User: The target is a putative zinc ribbon domain-containing protein from Bacteroidota: MKPSINICQSCGMPMHHLIDFGTNKDSTVNTDYCRFCFVKGKFVDHGITLDQKIEQNIAFEEKRGMRREDATILAHSTLPNLRRWKGLKPVE

The starting binder is a nanobody: EVQLVESGGGLVQPGGSLTLSCAASGFTVPISMMAWYRQAPGKKRELVAGVNGTGYPFYMDSVKGRFTISRDNAKNSVYLQMNSLRAEDTAVYYCAAIIITGRTSAGRYWGQGTLVTVSS

Computed backbone of the complex, before any changes:
């Protein structure tokens, strides 16, 4: 039985296929982050804040045809709980 | 049959406080996010604040620092503590339950609304 499909722990993108995954420094597959977020062991958007990433996700989904209100709800409901951003959140 | 029931609206002076409550019932799946919206006369309904299933809140800029949203998953309820109220906060406030089922799919269910009037 195959494991469940992972979602990118930076942007929430589903990773269905091998090509969806990012790459480690040694070019091996990284199973936590997608190819748009993590390349050769580094975040493409290093230094970005969670709030800035949320806005980027909202704009991305808007460009793809999602209403901004829906994109806002999706981004705020998912991103704060992803592994990349948990270390930046206030405890409780 | 799903139902959302708001309560706690009323008349309050500028600078005052109110707590809104919303109880959800009839849902057969976990609610992904509970949110408060508001609609002033002649204006579009606007998102105010939301809280996801783990209690993680967000606020629109117009209310940040003044409003606090919280959620009780055991009671399937959401609360909005409104402090430092202003005339522009006058609106009918709607509770919403949002079920996110996929990347582009969400169901949104509304309550009947509760009126908040901020006036001298």
């Amino acid at each position: 039985m195959k494991p469940s499909i992972n979602i990118c722990q930076s942007c929430g993108m589903p990773m269905h296929h091998l090509i969806d995954f990012g790459t480690n420094k040694d070019s091996t597959v990284n199973t936590d982050y997608c190819r748009f977020c993590f390349v050769k062991g580094k975040f493409v958007d290093h230094g970005i804040t969670l709030d800035q990433k949320i806005e980027q996700n909202i704009a991305f989904e808007e460009k793809r045809g999602m209403r901004r209100e829906d994109a806002t709800i999706l981004a705020h409901s998912t991103l704060p709980n992803l592994r990349r951003w948990k270390g930046l959140k206030p405890v409780e | 049959e799903v139902q959302l029931v708001e309560s706690g609206g009323g008349l309050v002076q500028p600078g005052g406080s109110l707590t809104l409550s919303c109880a959800a019932s009839g849902f057969t799946v976990p609610i992904s996010m509970m949110a408060w919206y508001r609609q002033a006369p002649g204006k579009k309904r606007e998102l105010v604040a939301g809280v996801n299933g783990t209690g993680y809140p967000f606020y629109m800029d117009s209310v940040k620092g003044r409003f606090t949203i919280s959620r009780d998953n055991a009671k399937n309820s959401v609360y909005l503590q409104m402090n430092s109220l202003r005339a522009e906060d006058t609106a009918v406030y709607y509770c919403a339950a949002i079920i996110i089922t996929g990347r582009t799919s969400a169901g949104r269910y509304w309550g009947q609304g509760t009126l908040v009037t901020v006036s001298s």

How does it sit on the target?

Reply: It has no reliably predicted placement, so its contacts are unknown. All structures and binding outcomes here are computational estimates, not measurements. Numbering runs sequentially along each chain, without an antibody scheme.

User: The first step is p.Asn52Gln/p.Phe58Thr, in the binder's CDR2 loop. Is it correct to say this variant outperforms the start?

Reply: No, it is predicted to underperform. Neither design settles into a clear pose, so contacts cannot explain why. The start remains the parent sequence, on which the next mutations are made.

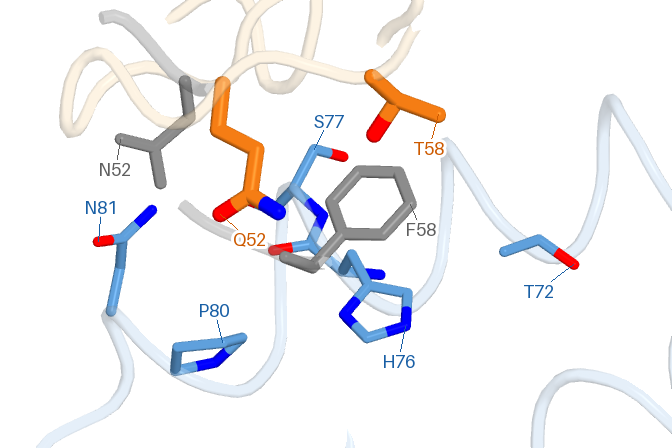
Binder p.Asn52Gln/p.Phe58Thr near target Thr72, His76, Ser77 and Asn81, with old side chains gray, new ones orange and target residues blue. The close-ups each come from a single predicted structure, whose polar contacts are dashed; the text goes by what most predictions agree on, which may be fewer bonds.

User: Following p.Met33Ile/p.Phe58Pro, in CDR1 and CDR2, how does the binder compare?

Reply: Predicted binding is worse, and the parent sequence stays. Proline restricts the backbone, but without a dependable pose the cause is unclear.

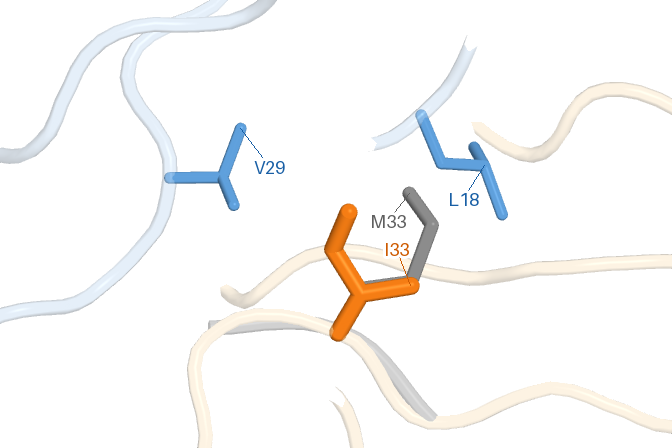
Binder p.Met33Ile near target Leu18 and Val29, with the old binder laid onto the new pose.

User: Does p.Ile98Pro/p.Ile100Val, in CDR3, retain less affinity?

Reply: No, it is predicted to hold more, and it becomes the parent sequence. A credible pose appears, with binder Pro98 against target Ile73 and binder Val100 against target Ser77, on a helix. The pair may shape CDR3 to fit there, though their contributions cannot be separated.

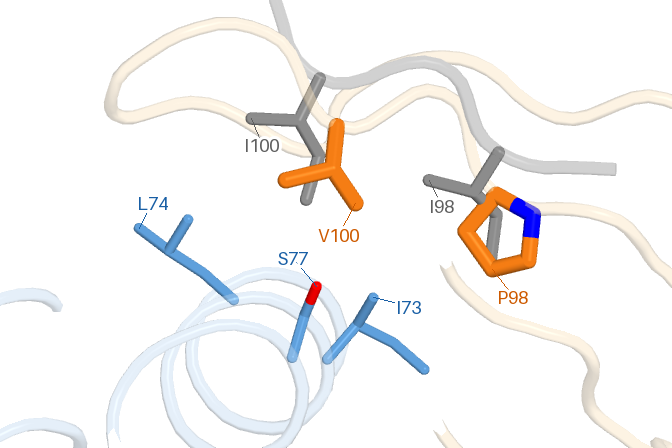
Binder p.Ile98Pro/p.Ile100Val near target Ile73, Leu74 and Ser77.

User: Binder Ser32, in CDR1, grazes target Ser77, while binder Phe58 rests on target Thr72, Ile73 and His76. Is p.Ser32Ala/p.Phe58Tyr harmful or helpful?

Reply: Very harmful, by prediction, and the pose becomes uncertain. Tyrosine's added hydroxyl may fit poorly against the helix, although losing the serine could also matter.

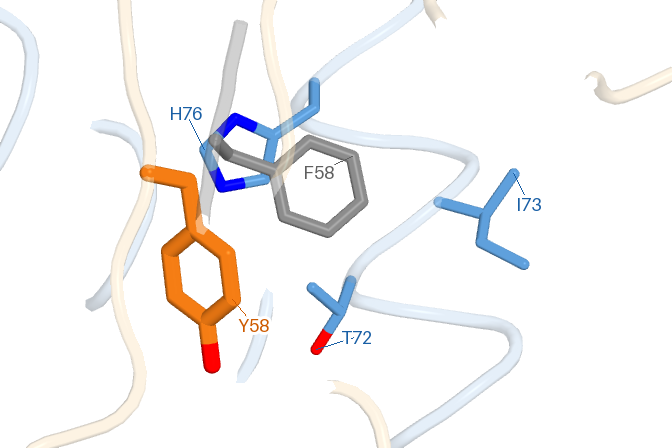
Binder p.Phe58Tyr near target Thr72, Ile73 and His76.

User: Binder Gly53, in CDR2, has no consistent contact, and Val100 lies against target Ser77. Might p.Gly53Asn/p.Val100Ile be expected to bind more poorly?

Reply: No, it is expected to bind better, and both mutations carry forward. Asn53 hydrogen-bonds to target Asn81, and the restored Ile100 brushes target Ile73, Leu74 and Ser77. Binder Asn52 now meets target Ser77 and bonds to its backbone, while the binder's framework Leu47 leaves target Thr72. A richer polar network around CDR2 plausibly explains the gain, but neither mutation is tested alone.

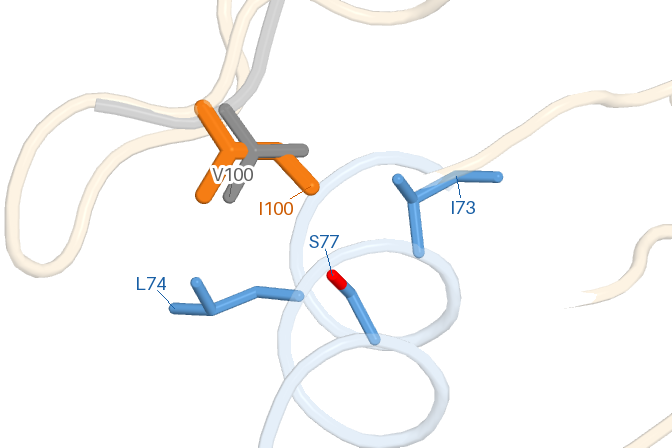
Binder p.Val100Ile near target Ile73, Leu74 and Ser77.

User: In CDR3, Arg103 bonds to the target's Gly12 backbone, touches its Pro14 and forms a salt bridge with its Glu61, close to its positive Arg64. Binder Ala106 skims target Asp70. Is p.Arg103Ile/p.Ala106Tyr an improvement?

Reply: No, predicted binding is about the same, so the parent sequence stays. Ile103 keeps only target Pro14, and Tyr106 finds no lasting partner. Relief from charge repulsion may offset the lost polar bonds.

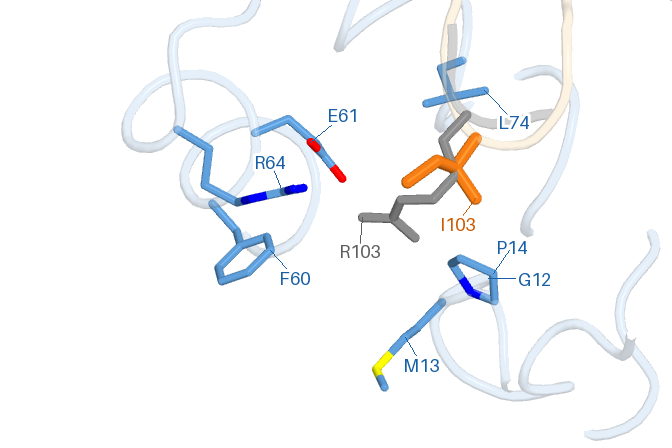
Binder p.Arg103Ile near target Gly12, Pro14, Glu61 and Arg64.

User: The next step, p.Phe58Thr/p.Ile100Leu, replaces the ring on target Thr72, Ile73 and His76 and a light contact with target Ile73, Leu74 and Ser77. Does it outperform the parent sequence?

Reply: No, it is predicted to underperform badly, with no trustworthy placement. Threonine probably cannot cover the surface that phenylalanine does, though the leucine may contribute.

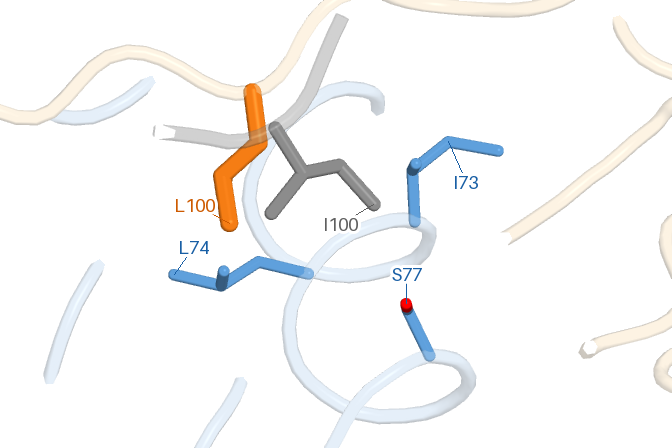
Binder p.Ile100Leu near target Ile73, Leu74 and Ser77, with the variant laid onto the earlier design's pose.

User: Binder Met33 lies across target Ile73, His76 and Ser77. Binder Thr54, in CDR2, touches and hydrogen-bonds to target Asn81. How does p.Met33Val/p.Thr54Ser compare?

Reply: Modelled binding is worse. Val33 misses target His76, Ser54 keeps the hydrogen bond without the packing, and binder Ser105 loses target Ile73. The smaller side chains seem to fill the interface less well.

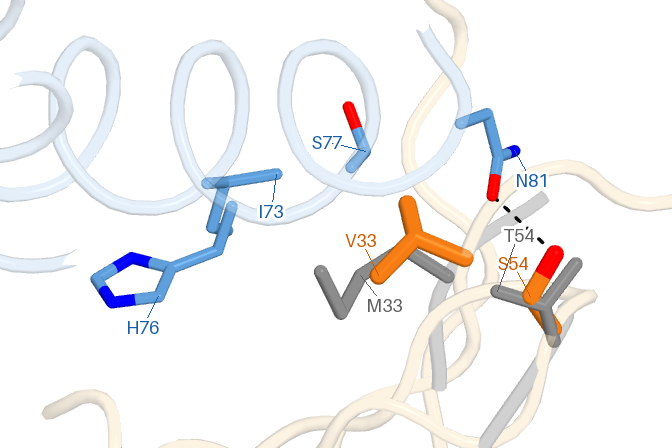
Binder p.Met33Val/p.Thr54Ser near target Ile73, His76, Ser77 and Asn81.

User: CDR2's Tyr56 nestles among target Leu50, Ile54, Pro80 and Pro90 and hydrogen-bonds to target Asp51. CDR3's Thr104 grazes target Met66 and Leu74. Does p.Tyr56Leu/p.Thr104Met retain less affinity?

Reply: Yes, far less is predicted. Leu56 keeps only target Pro80, and Met104 just reaches target Leu74. Binder Tyr37 loses target Glu69, and binder Asn52 loses its bond to target His76. The likely problem is that leucine supplies neither a broad ring for the hydrophobic patch nor a hydroxyl for the aspartate.

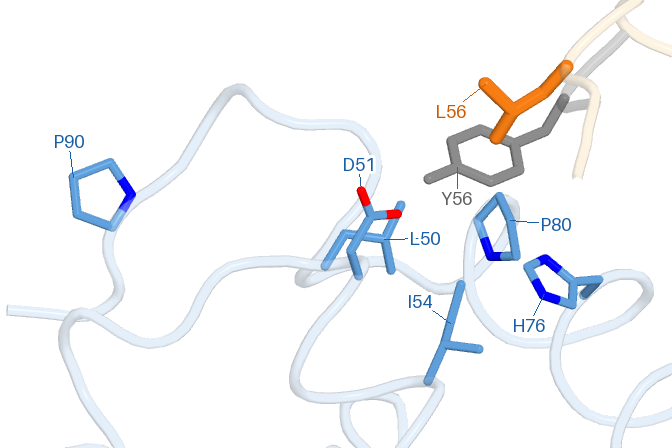
Binder p.Tyr56Leu near target Leu50, Asp51, Ile54 and Pro80.

User: Binder Asn52 sits against target Ser77, hydrogen-bonding to the target's Asn81 and its backbone at His76 and Ser77. Binder Ala106 lightly meets target Asp70. Is p.Asn52Thr/p.Ala106Arg harmful or helpful?

Reply: Strongly harmful in the prediction, leaving no clear pose. Threonine probably cannot reproduce the amide's bonds, although the bulky arginine may also interfere.

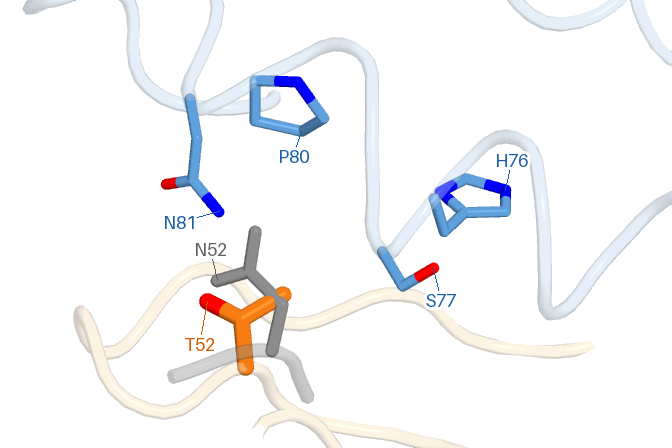
Binder p.Asn52Thr near target His76, Ser77, Pro80 and Asn81.

User: The step p.Asn52Ile/p.Ser105Thr changes that same asparagine and a CDR3 serine resting on target Asp70 and Ile73. Might it bind more poorly?

Reply: Yes, much poorer binding is expected. Ile52 touches only target Pro80, and binder Thr54 and Tyr56 lose target Asn81 and Ile54, respectively. Thr105 keeps target Ile73 and hydrogen-bonds to target Asp70. That bond and some new packing elsewhere apparently cannot replace CDR2's polar network.

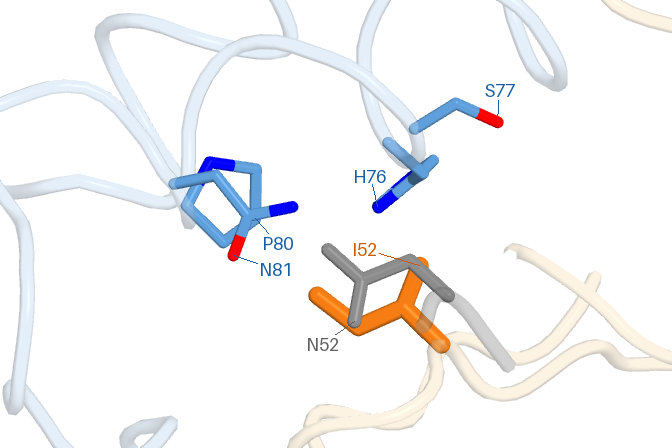
Binder p.Asn52Ile near target His76, Ser77, Pro80 and Asn81.

User: In CDR3, Ile100 brushes target Ile73, Leu74 and Ser77, and Gly102 skims target Leu74. Does p.Ile100Met/p.Gly102Leu improve binding?

Reply: No, a regression is predicted. Met100 presses on target Ile73 and Leu74, and Leu102 reaches target Ile7. Binder Leu47 gains contacts, but binder Tyr37 and Arg108 lose their bonds to target Glu69, and binder Ser105 leaves target Ile73. The added bulk may shift how the binder sits.

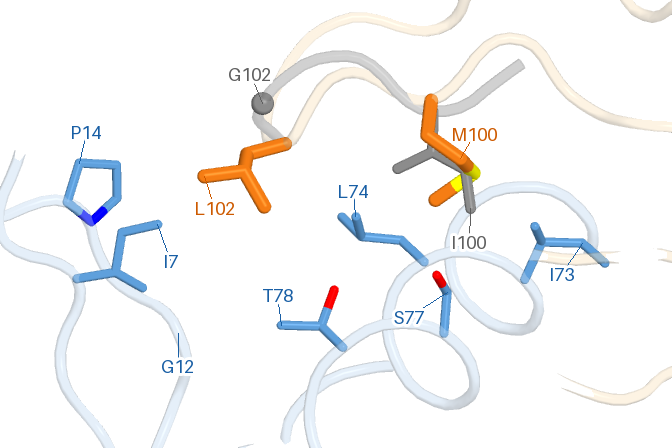
Binder p.Ile100Met/p.Gly102Leu near target Ile7, Ile73 and Leu74.

User: CDR3's Arg108 forms salt bridges with target Glu69 and Asp70, near target Arg67. Binder Phe58 still covers target Thr72, Ile73 and His76. Does p.Phe58Gln/p.Arg108Tyr outperform the parent sequence?

Reply: No, its computed binding is far worse, and its placement is unresolved. Removing hydrophobic packing and charge pairing together could explain this.

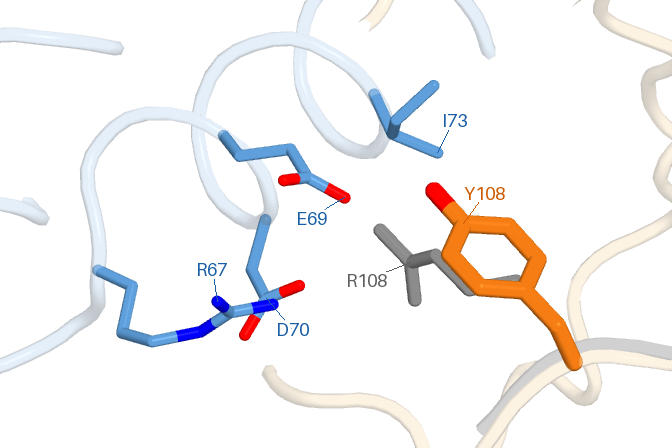
Binder p.Arg108Tyr near target Arg67, Glu69 and Asp70, with the variant laid onto the earlier design's pose.

User: CDR2's Pro57 touches target Pro90, and binder Gly102 grazes target Leu74. Following p.Pro57Trp/p.Gly102Tyr, how does binding compare?

Reply: It is predicted to be worse. Trp57 meets target Pro90 and Glu92, and Tyr102 meets target Pro14. Binder Ser32 and Leu47 gain hydrogen bonds, but binder Tyr37 loses target Glu69, and binder Asn52's packing moves from target Ser77 to Pro80. The large rings may nudge the central interface out of position.

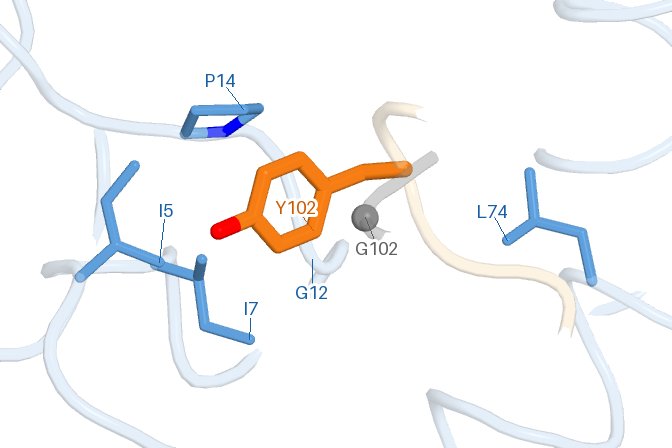
Binder p.Gly102Tyr near target Ile7, Gly12, Pro14 and Leu74.

User: Binder Pro98 rests on target Ile73, and binder Ser105 on target Asp70 and Ile73. Does p.Pro98Ala/p.Ser105Ile retain less affinity?

Reply: No, it is predicted to hold more, and it becomes the parent sequence. Ala98 only grazes target Ile73, while Ile105 keeps the serine's partners. Binder Ile100 settles onto target Leu74, and binder Leu47 gains target Thr72 and a backbone hydrogen bond to target Glu69, which binder Tyr37 and Arg108 release. Better hydrophobic coverage of the helix may outweigh those losses, though the credit belongs to the pair.

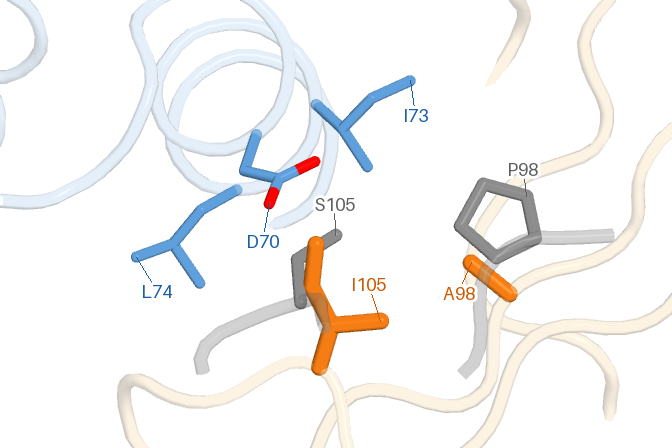
Binder p.Pro98Ala/p.Ser105Ile near target Asp70, Ile73 and Leu74.

User: Binder Met33 spans target Ile73, His76 and Ser77. Binder Tyr56 now contacts target Leu50, Ile54, His76 and Pro80 and bonds to target Asp51. Is p.Met33Lys/p.Tyr56Ile harmful or helpful?

Reply: It is predicted to be very harmful. Lys33 loses target His76, and Ile56 keeps only target Pro80. Binder Leu47 leaves target Glu69 and Thr72, although binder Arg108 regains that glutamate. Losing the ring and placing a charge against nonpolar surface are both plausible costs.

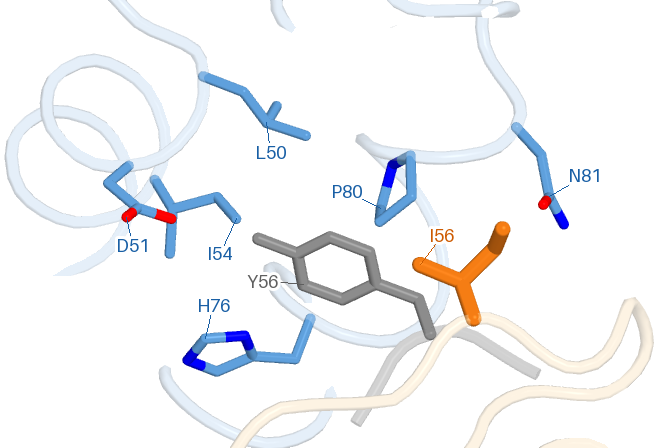
Binder p.Tyr56Ile near target Leu50, Asp51, Ile54, His76 and Pro80.

User: The step p.Met33Gln/p.Ile105Asn replaces that methionine and the isoleucine on target Asp70 and Ile73. Might it bind more poorly?

Reply: Yes, far poorer binding is expected. Gln33 hydrogen-bonds to target Ser77 but loses target His76, and Asn105 merely skims target Asp70. Binder Tyr56 and Ile100 lose target His76 and Ile73, respectively. Polar amides appear to be poor substitutes for hydrophobic packing here.

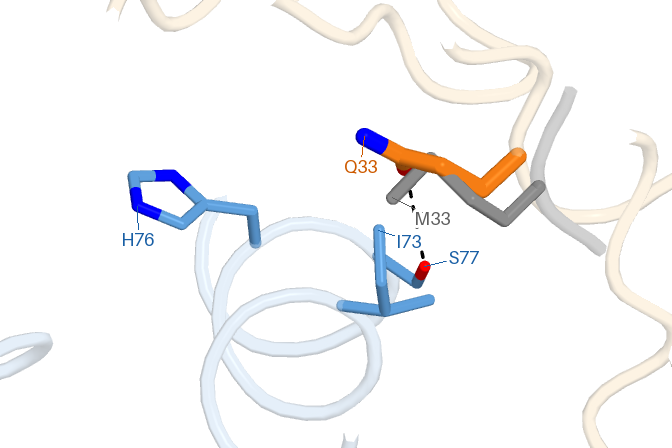
Binder p.Met33Gln near target Ile73, His76 and Ser77.

User: Which design ranks best overall?

Reply: The current parent sequence, which differs from the start by p.Gly53Asn/p.Ile98Ala/p.Ser105Ile: EVQLVESGGGLVQPGGSLTLSCAASGFTVPISMMAWYRQAPGKKRELVAGVNNTGYPFYMDSVKGRFTISRDNAKNSVYLQMNSLRAEDTAVYYCAAAIITGRTIAGRYWGQGTLVTVSS

It is predicted to bind far better than the start, with a confidently modelled interface.

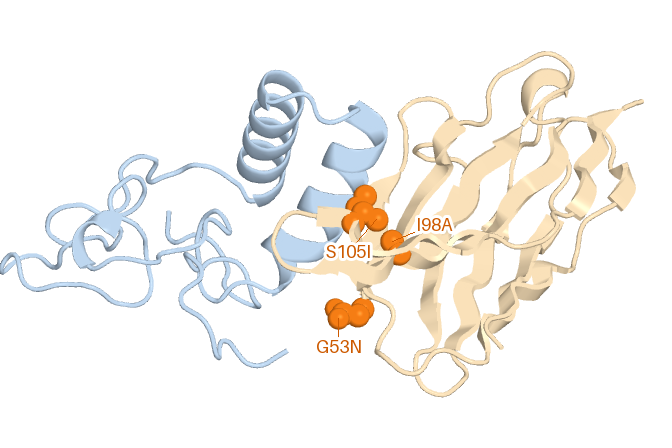
The final complex, with the target pale blue, the binder pale orange and side chains that differ from the start as orange spheres.

User: What does this target want from a binder?

Reply: The predictions favor nonpolar cover for the target's helical surface around Ile73, supplied by binder Met33, Leu47, Phe58, Ile100 and Ile105. Further along, they favor compact polar side chains: binder Asn52, Asn53 and Thr54 hydrogen-bond to target Asn81, with Asn52 also reaching the target backbone. Binder Tyr56 offers a ring to target Leu50, Ile54 and Pro80 and a hydroxyl to target Asp51. Binder Arg103 and Arg108 pair with target Glu61 and Asp70, though Arg103 appears replaceable.

In the binder, the predictions disfavor replacing Asn52, Tyr56 or Phe58, putting branched or polar residues at 33, and adding bulk at 102. Because every step pairs mutations, these preferences remain inferences, strongest where different substitutions agree.